# Swapping side chains at a nanobody interface

The target is the ATPase domain protein of an NtrC family transcriptional regulator from Enterobacteriaceae.

Target sequence: MGIEELLGEQGYAHLSQLLSGYLNDKQIALINKNMVREFSLHNVVNSLTILNASKTMGHIETIIAEWQHTLGFNFNNNLIISLYIHLSCMIERLVMRNEITHYKNLAEFNEQHGDFIAMVNHSFQRLKILYNVALPIAEIGYIHDIFELRIEDFRW

Starting nanobody, numbered sequentially rather than by an antibody scheme: QVQLQESGGGLVQAGGSLRLSCAASGNFSEFFYMGWYRQAPGKEREFVAGIFARGGAFYADSVKGRFTISRDNAKNTVYLQMNSLKPEDTAVYYCAVALNVLSLFSSKYRYWGQGTQVTVSS

Modelled complex:
């Protein structure tokens, strides 16, 4: 079983089952968090060319924690991994002035998801100042797609 | 089902203030999201301000610093305090509420009010 399979939704349940006789739920959650972070770091290091991967992920970790608090639920491992990788690459695109400006149904997205757009803009306020970059709505659209892809099957 | 009643709109001179209210009723205990959109004649409906169940508030850039959103969960009511109003704030203001996170994926998971007119004269 590869670490990627272990970090999936079934893998967390499997990890919890294996360790529950030895560790409490808090300790198991910490191990899972560290595994997700290390897996994500490996992928981000391989994807970035100019930004420090560990520092960039530190900023993203703060954003993920803020979003989980605001939205009122914890993200599964696959969503967290996808966010670490995508947001790291996105920030580097913004710094390099190579931001994505095209998104399918951009006008409809802007009209229907202004609340999501505002949440993302709020969370990136410090990074936009730090790197002196703008965050186009099209980039926010792709973030929205990641949420849709990873949690669409979970009815809340 | 959810019933929404907006109130507090009206005519005001530039620089003035208004407070909008949206009372929600129906068979539920708590909203995931409550917020405001607006639509000026000939324009697309646009986001103004929103507040999630945990109190995170977010604003469109055009109103940030002038508008304040708040909610009273006991009354299932969301408020929009609008200060330093400008003629470009003239629009019909719509209340929007959502029961769950699925509203991030589709507007069909949101309930909309009928709107209240705000007119700002110069």
């Amino acid at each position: 079983m590869g670490i990627e399979e272990l970090l999936g939704e079934q893998g967390y349940a499997h990890l919890s089952q294996l360790l529950s006789g030895y560790l409490n739920d808090k300790q198991i959650a910490l191990i899972n968090k560290n595994m997700v972070r290390e897996f994500s770091l490996h992928n981000v290091v391989n994807s970035l060319t100019i930004l420090n991967a560990s520092k960039t992920m530190g900023h993203i970790e703060t954003i993920i924690a803020e979003w989980q608090h605001t939205l009122g639920f914890n993200f599964n491992n696959n969503l967290i991994i996808s966010l670490y990788i995508h947001l790291s690459c996105m920030i580097e695109r913004l710094v390099m002035r190579n931001e994505i400006t095209h998104y399918k149904n951009l006008a409809e997205f802007n009209e229907q998801h202004g609340d999501f757009i505002a949440m993302v803009n709020h969370s990136f306020q410090r990074l936009k100042i730090l790197y002196n970059v703008a965050l186009p709505i099209a980039e926010i659209g792709y973030i929205h797609d990641i949420f849709e892809l990873r949690i669409e099957d979970f009815r809340w | 089902q959810v019933q929404l009643q907006e109130s507090g709109g009206g005519l005001v001179q530039a620089g003035g203030s208004l407070r909008l209210s949206c009372a929600a009723s129906g068979n539920f205990s708590e909203f995931f999201y409550m917020g405001w959109y607006r639509q000026a004649p000939g324009k697309e409906r646009e986001f103004v301000a929103g507040i999630f169940a945990r109190g995170g508030a977010f604003y469109a850039d055009s109103v940030k610093g002038r508008f304040t959103i708040s909610r009273d969960n006991a009354k299932n009511t969301v408020y929009l305090q609008m200060n330093s109003l400008k003629p470009e704030d003239t629009a019909v203001y719509y209340c929007a509420v959502a029961l769950n996170v699925l509203s991030l994926f589709s507007s069909k998971y949101r309930y909309w009010g009928q709107g209240t007119q705000v007119t700002v004269s110069s």

All structures and binding effects here are computed estimates, untested by experiment.

## Round 1: F32I/F58R

With F32I/F58R, the nanobody is predicted to bind more weakly than the starting design. In CDR1, isoleucine hardly reaches target L71, where phenylalanine rested. In CDR2, R58 gains a salt bridge to target E66 but gives up packing against T70 and M119. The charge pair may not repay the lost aromatic surface.

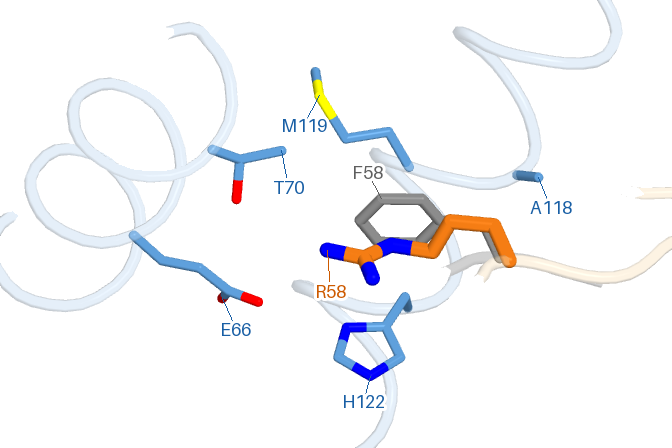
F58R near target E66, T70, A118, M119 and H122, with the old side chain gray, the new one orange and target residues blue. Each close-up shows one of several predicted models, with close polar atoms joined by dashes; a bond that most other predictions lack is treated as absent in the text.

## Round 2: S107N/R110S

The modeled interface after S107N/R110S is plausibly less stable. In CDR3, N107 adds a hydrogen bond to target Q112. However, S110 loses arginine's bond to that residue's backbone and its salt bridge with target D115, which is the likelier cost.

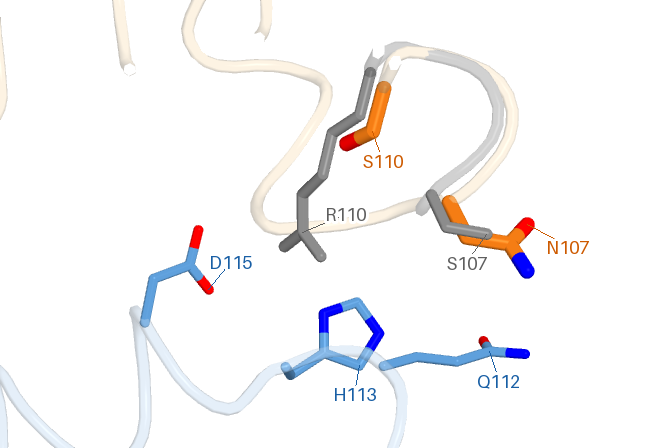
S107N/R110S beside target Q112, H113 and D115.

## Round 3: F52D/L102H/L104R

Against the starting design, F52D/L102H/L104R loses heavily on predicted affinity. Originally, F52 and L104 cover target L71, and L102 meets target W156. The variant cannot be placed reliably, but putting polar and charged groups on these greasy surfaces is probably costly.

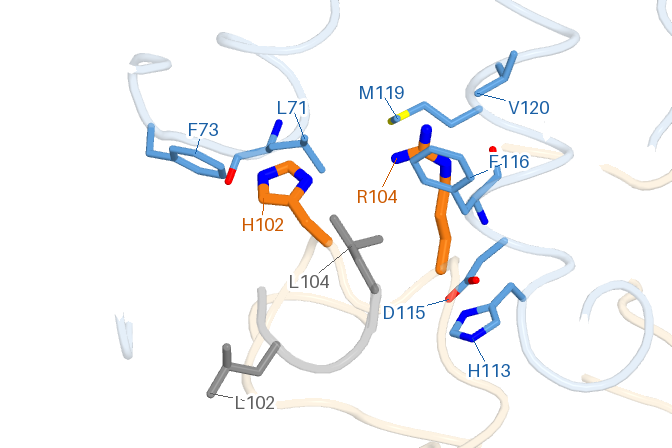
L102H/L104R overlaid on the earlier pose, near target L71, F73, H113 and D115.

## Round 4: R54D/F58Y/L102R

R54D/F58Y/L102R has about no net effect on computed binding. Y58 adds a hydrogen bond to target T70, and R102 forms a salt bridge with target E152, while D54 loses arginine's contact with target G72. Gains and losses may cancel, and the starting design stays.

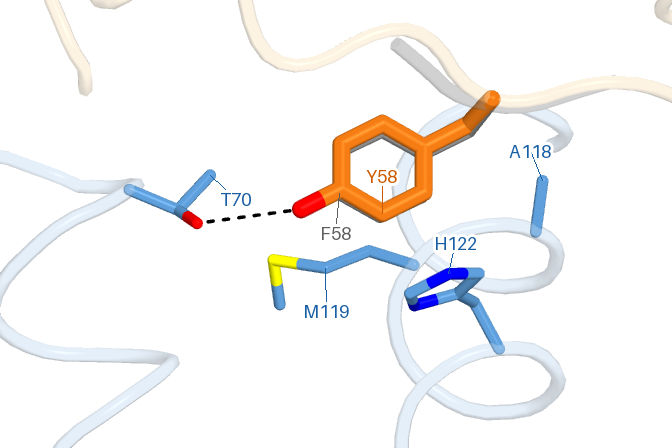
F58Y among target T70, A118, M119 and H122.

## Round 5: F58Y/L102V

Predicted binding after F58Y/L102V remains comparable, so neither swap is kept. Tyrosine again preserves the ring's packing and bonds to target T70. The shorter V102 leaves target W156 and only grazes I151, perhaps offsetting any benefit.

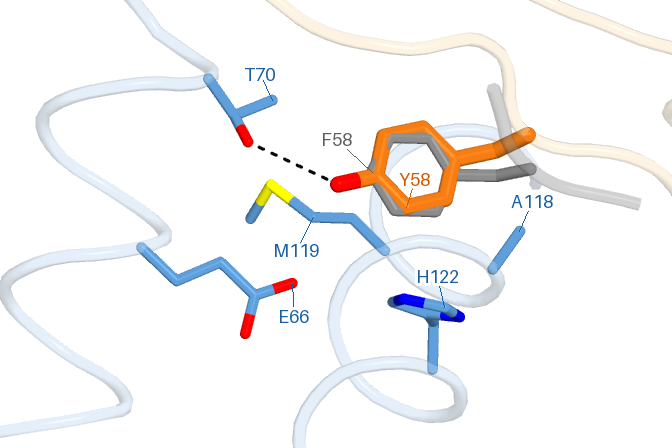
F58Y with target E66, T70, A118, M119 and H122.

## Round 6: R54A/S106E

The R54A/S106E variant is expected to bind more weakly than the starting design. Position 54 trades contact with target G72 for T70. S106 brushed target H113, whereas E106 finds no lasting partner. Both swaps make the binder more negative, which may suit this acidic site poorly.

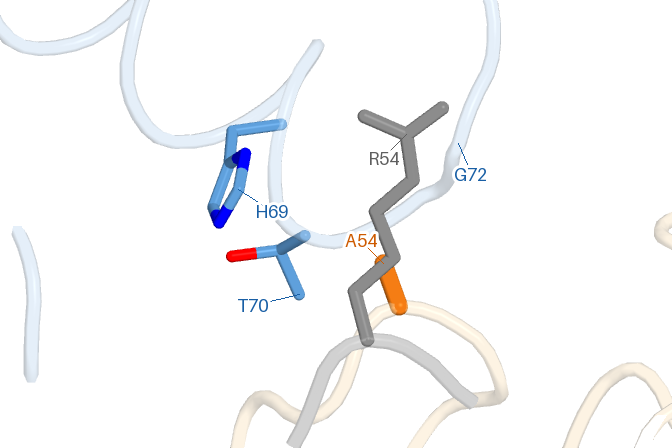
R54A beside target H69, T70 and G72.

## Round 7: R54P/F58Y

After R54P/F58Y, the modeled interface is plausibly as stable as before, and the starting design stays. Proline sits against target T70 instead of G72, and the Y58 hydroxyl bonds to the same threonine. An added hydrogen bond does not guarantee a net gain.

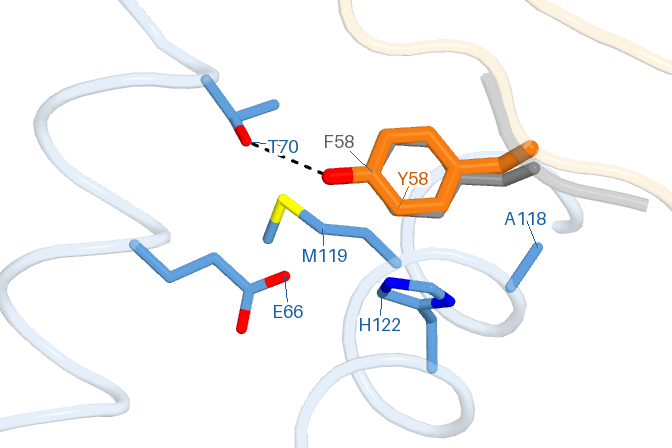
F58Y near target T70, A118, M119 and H122.

## Round 8: Y33K/F105H

Y33K/F105H loses by a wide margin on predicted affinity. Y33 lay against target D115, and F105 nestled along the target helix at H144, F147, E148 and I151. No dependable pose emerges, though the more polar histidine may be a poor substitute in that niche.

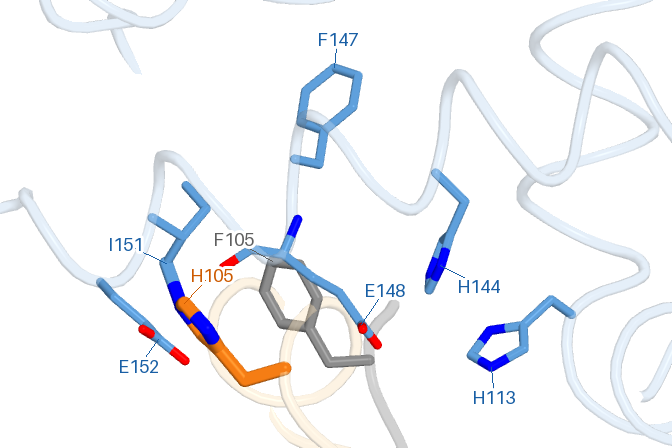
F105H with target H144, F147, E148 and I151.

## Round 9: F52H/R110H

F52H/R110H is computed to be strongly unfavorable. It replaces both the phenyl ring on target T70 and L71 and the arginine paired with target D115. The new contacts are uncertain, but histidine is less greasy than phenylalanine and lacks arginine's reach and dependable charge.

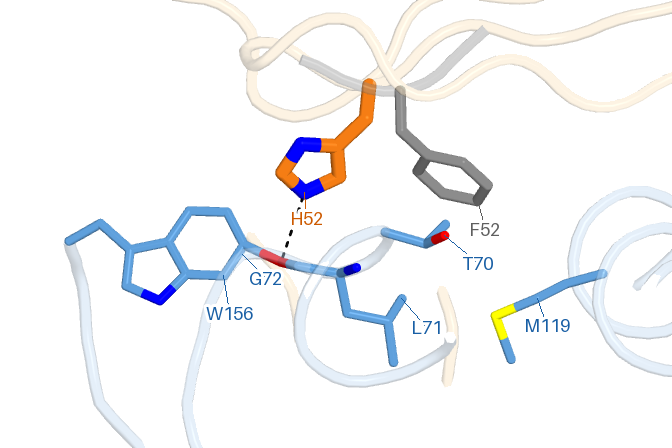
F52H near target T70, L71, G72 and M119.

## Round 10: L102I/S107T

Expected binding after L102I/S107T stays about level, and neither swap carries forward. Position 102 shifts from target W156 to I151, and T107 hydrogen-bonds to target Q112. Meanwhile, binder L104 loses its backbone hydrogen bonds with target H113 and H144, possibly canceling the gains.

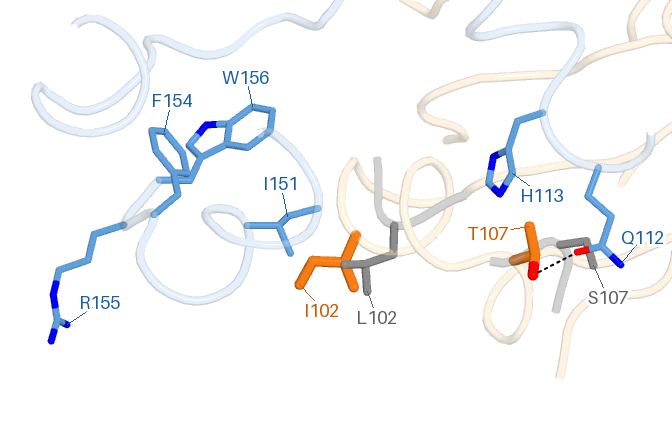
L102I/S107T with target Q112, H113, I151 and W156.

## Round 11: F105G/S107D

With F105G/S107D, the nanobody is predicted to bind far more weakly. Glycine removes the ring that lay against target F147 and I151, while aspartate puts a charge where serine met target Q112. The binding geometry is unresolved, but together with round 8, this suggests F105 is an anchor.

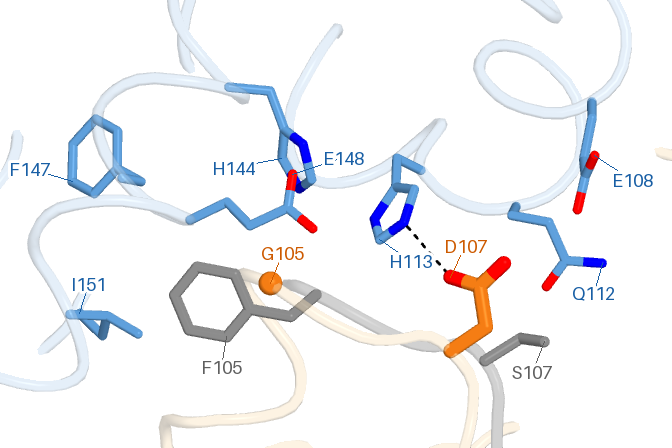
F105G/S107D near target Q112, H144, F147 and I151.

## Round 12: Y33I/F52Y

The modeled interface after Y33I/F52Y is plausibly much less stable. Isoleucine replaces the ring lying on target D115, and tyrosine adds a hydroxyl to the ring that met target T70 and L71. With no trustworthy pose, contacts cannot show which matters.

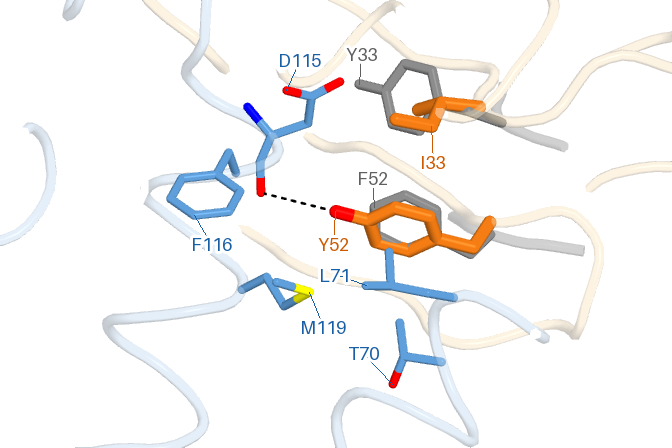
Y33I/F52Y beside target T70, L71 and D115.

## Round 13: Y59M/N100E/L104Q

Y59M/N100E/L104Q falls far behind the starting design on predicted affinity. Y59 only skimmed target A118 and N100 had no regular partner, but L104 pressed against target L71. Making that leucine polar is a reasonable suspect, although the variant's placement is too uncertain to tell.

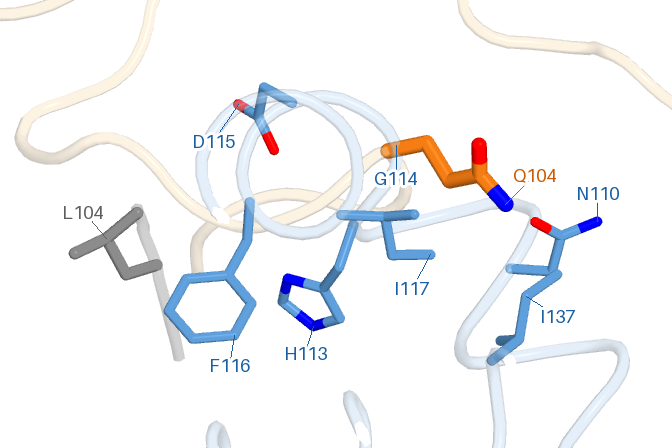
L104Q overlaid on the earlier pose, near target H113, G114, D115 and F116.

## Round 14: F58Y/L102R

F58Y/L102R is computed to be favorable and becomes the best design so far. Y58 keeps its packing and bonds to target T70, and binder framework residues Y37 and R45 gain contacts with target G114 and E111, respectively. R102 only brushes target F154 and W156.

Comparison with round 5 favors arginine over valine at 102, though its own contacts hardly explain why. Round 4 differs only by R54D, suggesting that aspartate erased the gain.

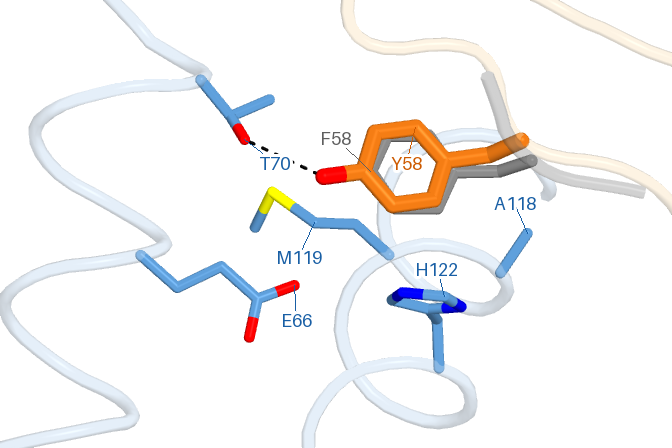
F58Y alongside target E66, T70, A118, M119 and H122.

## Round 15: G56S/S107T

Predicted binding improves after G56S/S107T, and both swaps carry forward. Where glycine made no lasting contact, S56 touches and hydrogen-bonds to target T70. T107 rests on target Q112 as serine did. The new bond is a plausible explanation, but the swaps are not tested separately.

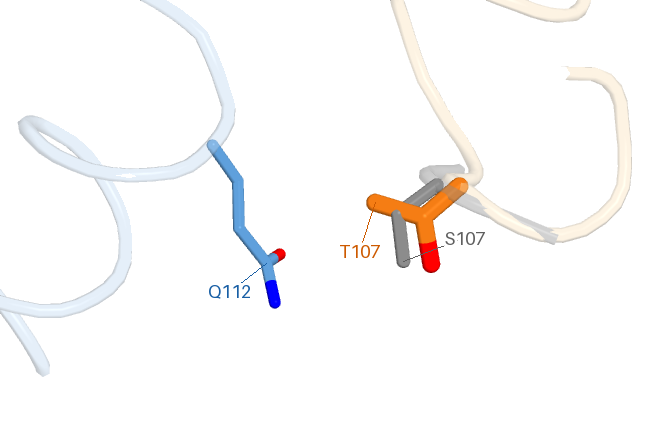
S107T beside target Q112.

## Round 16: F52M/R54L

The F52M/R54L variant is expected to bind far more weakly than the best design so far. Methionine scarcely reaches target T70, where the ring packed, and L54 keeps target H69 but loses G72. Binder S56 also loses its bond to target T70, suggesting that CDR2 loosens more broadly.

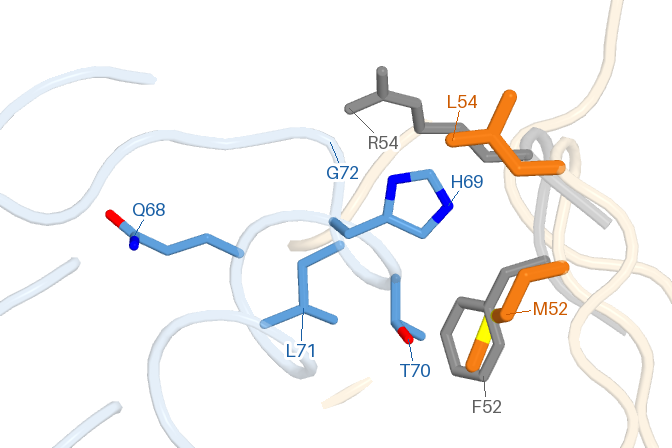
F52M/R54L near target H69, T70, L71 and G72.

## Round 17: F32R/F52Y/N100T

After F32R/F52Y/N100T, the modeled interface is plausibly more stable, and all three swaps are kept. R32 trades packing on target L71 for a hydrogen bond to the target G72 backbone. Y52 covers target L71 as well as T70, while position 100 still has no steady partner.

Binder L104 and F105 gain packing against target F73, perhaps outweighing the hydrogen bonds lost by binder Y58 and L104. Tyrosine's fit here casts suspicion on Y33I in round 12, although the backgrounds differ.

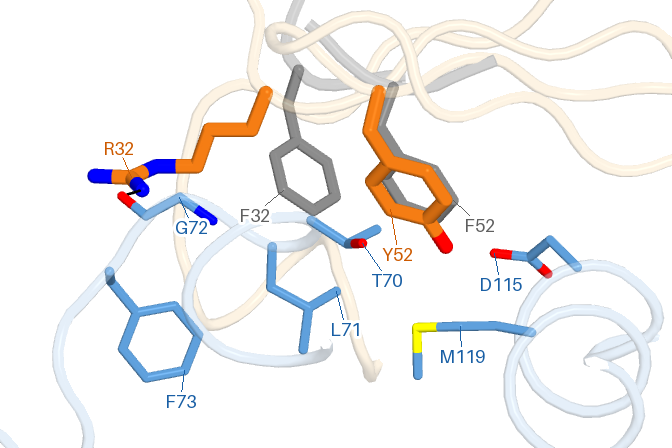
F32R/F52Y with target T70, L71, G72 and F73.

## Round 18: Y33S/V101A/S106N

Against the best design so far, Y33S/V101A/S106N loses on predicted affinity. S33 no longer reaches target D115, and A101 loses target W156, while position 106 still only grazes target E148. Binder Y37 and S56 also lose hydrogen bonds. The smaller side chains at 33 and 101 probably leave the interface underfilled.

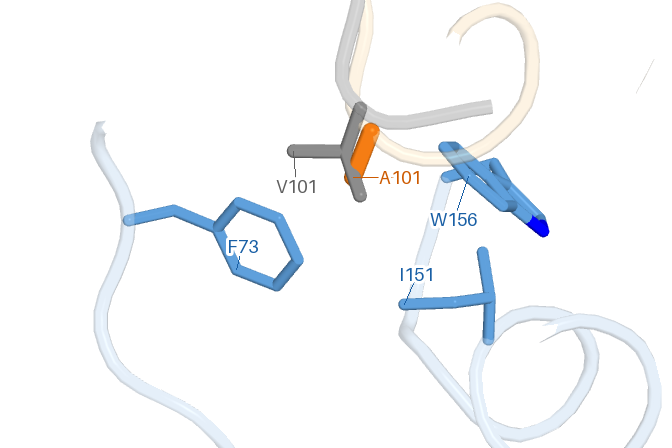
V101A beside target F73, I151 and W156.

## The final design

The best design overall comes from round 17. It carries F32R/F52Y/G56S/F58Y/N100T/L102R/S107T, has a confidently modeled interface and is predicted to bind far better than the start.

Final sequence: QVQLQESGGGLVQAGGSLRLSCAASGNFSEFRYMGWYRQAPGKEREFVAGIYARGSAYYADSVKGRFTISRDNAKNTVYLQMNSLKPEDTAVYYCAVALTVRSLFSTKYRYWGQGTQVTVSS

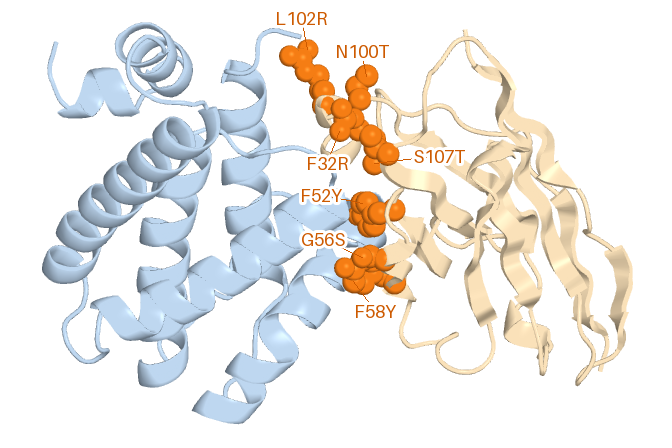
The final complex, with the target pale blue, the binder pale orange and side chains changed from the start as orange spheres.

## What this target wants

The predictions favor a hydrophobic CDR3 core, with binder V101, L104 and F105 covering target L71, F73, F116, F147, I151 and W156. They also favor aromatic rings beside it: binder Y33 and F47 on target D115, phenylalanine or tyrosine at 52 on target T70 and L71, and Y58 across target T70, A118, M119 and H122.

Polar groups do best with a specific partner. In the final model, binder R110 and Y37 engage target D115, R102 pairs with target E152, S56 bonds to target T70, and R32 reaches the target G72 backbone.

The predictions discourage shrinking the core residues or making them polar, replacing the rings at 33, 52 or 58 with nonaromatic side chains, removing R110, and adding acidic residues. Because the swaps come in groups, these preferences are firmest where several variants agree.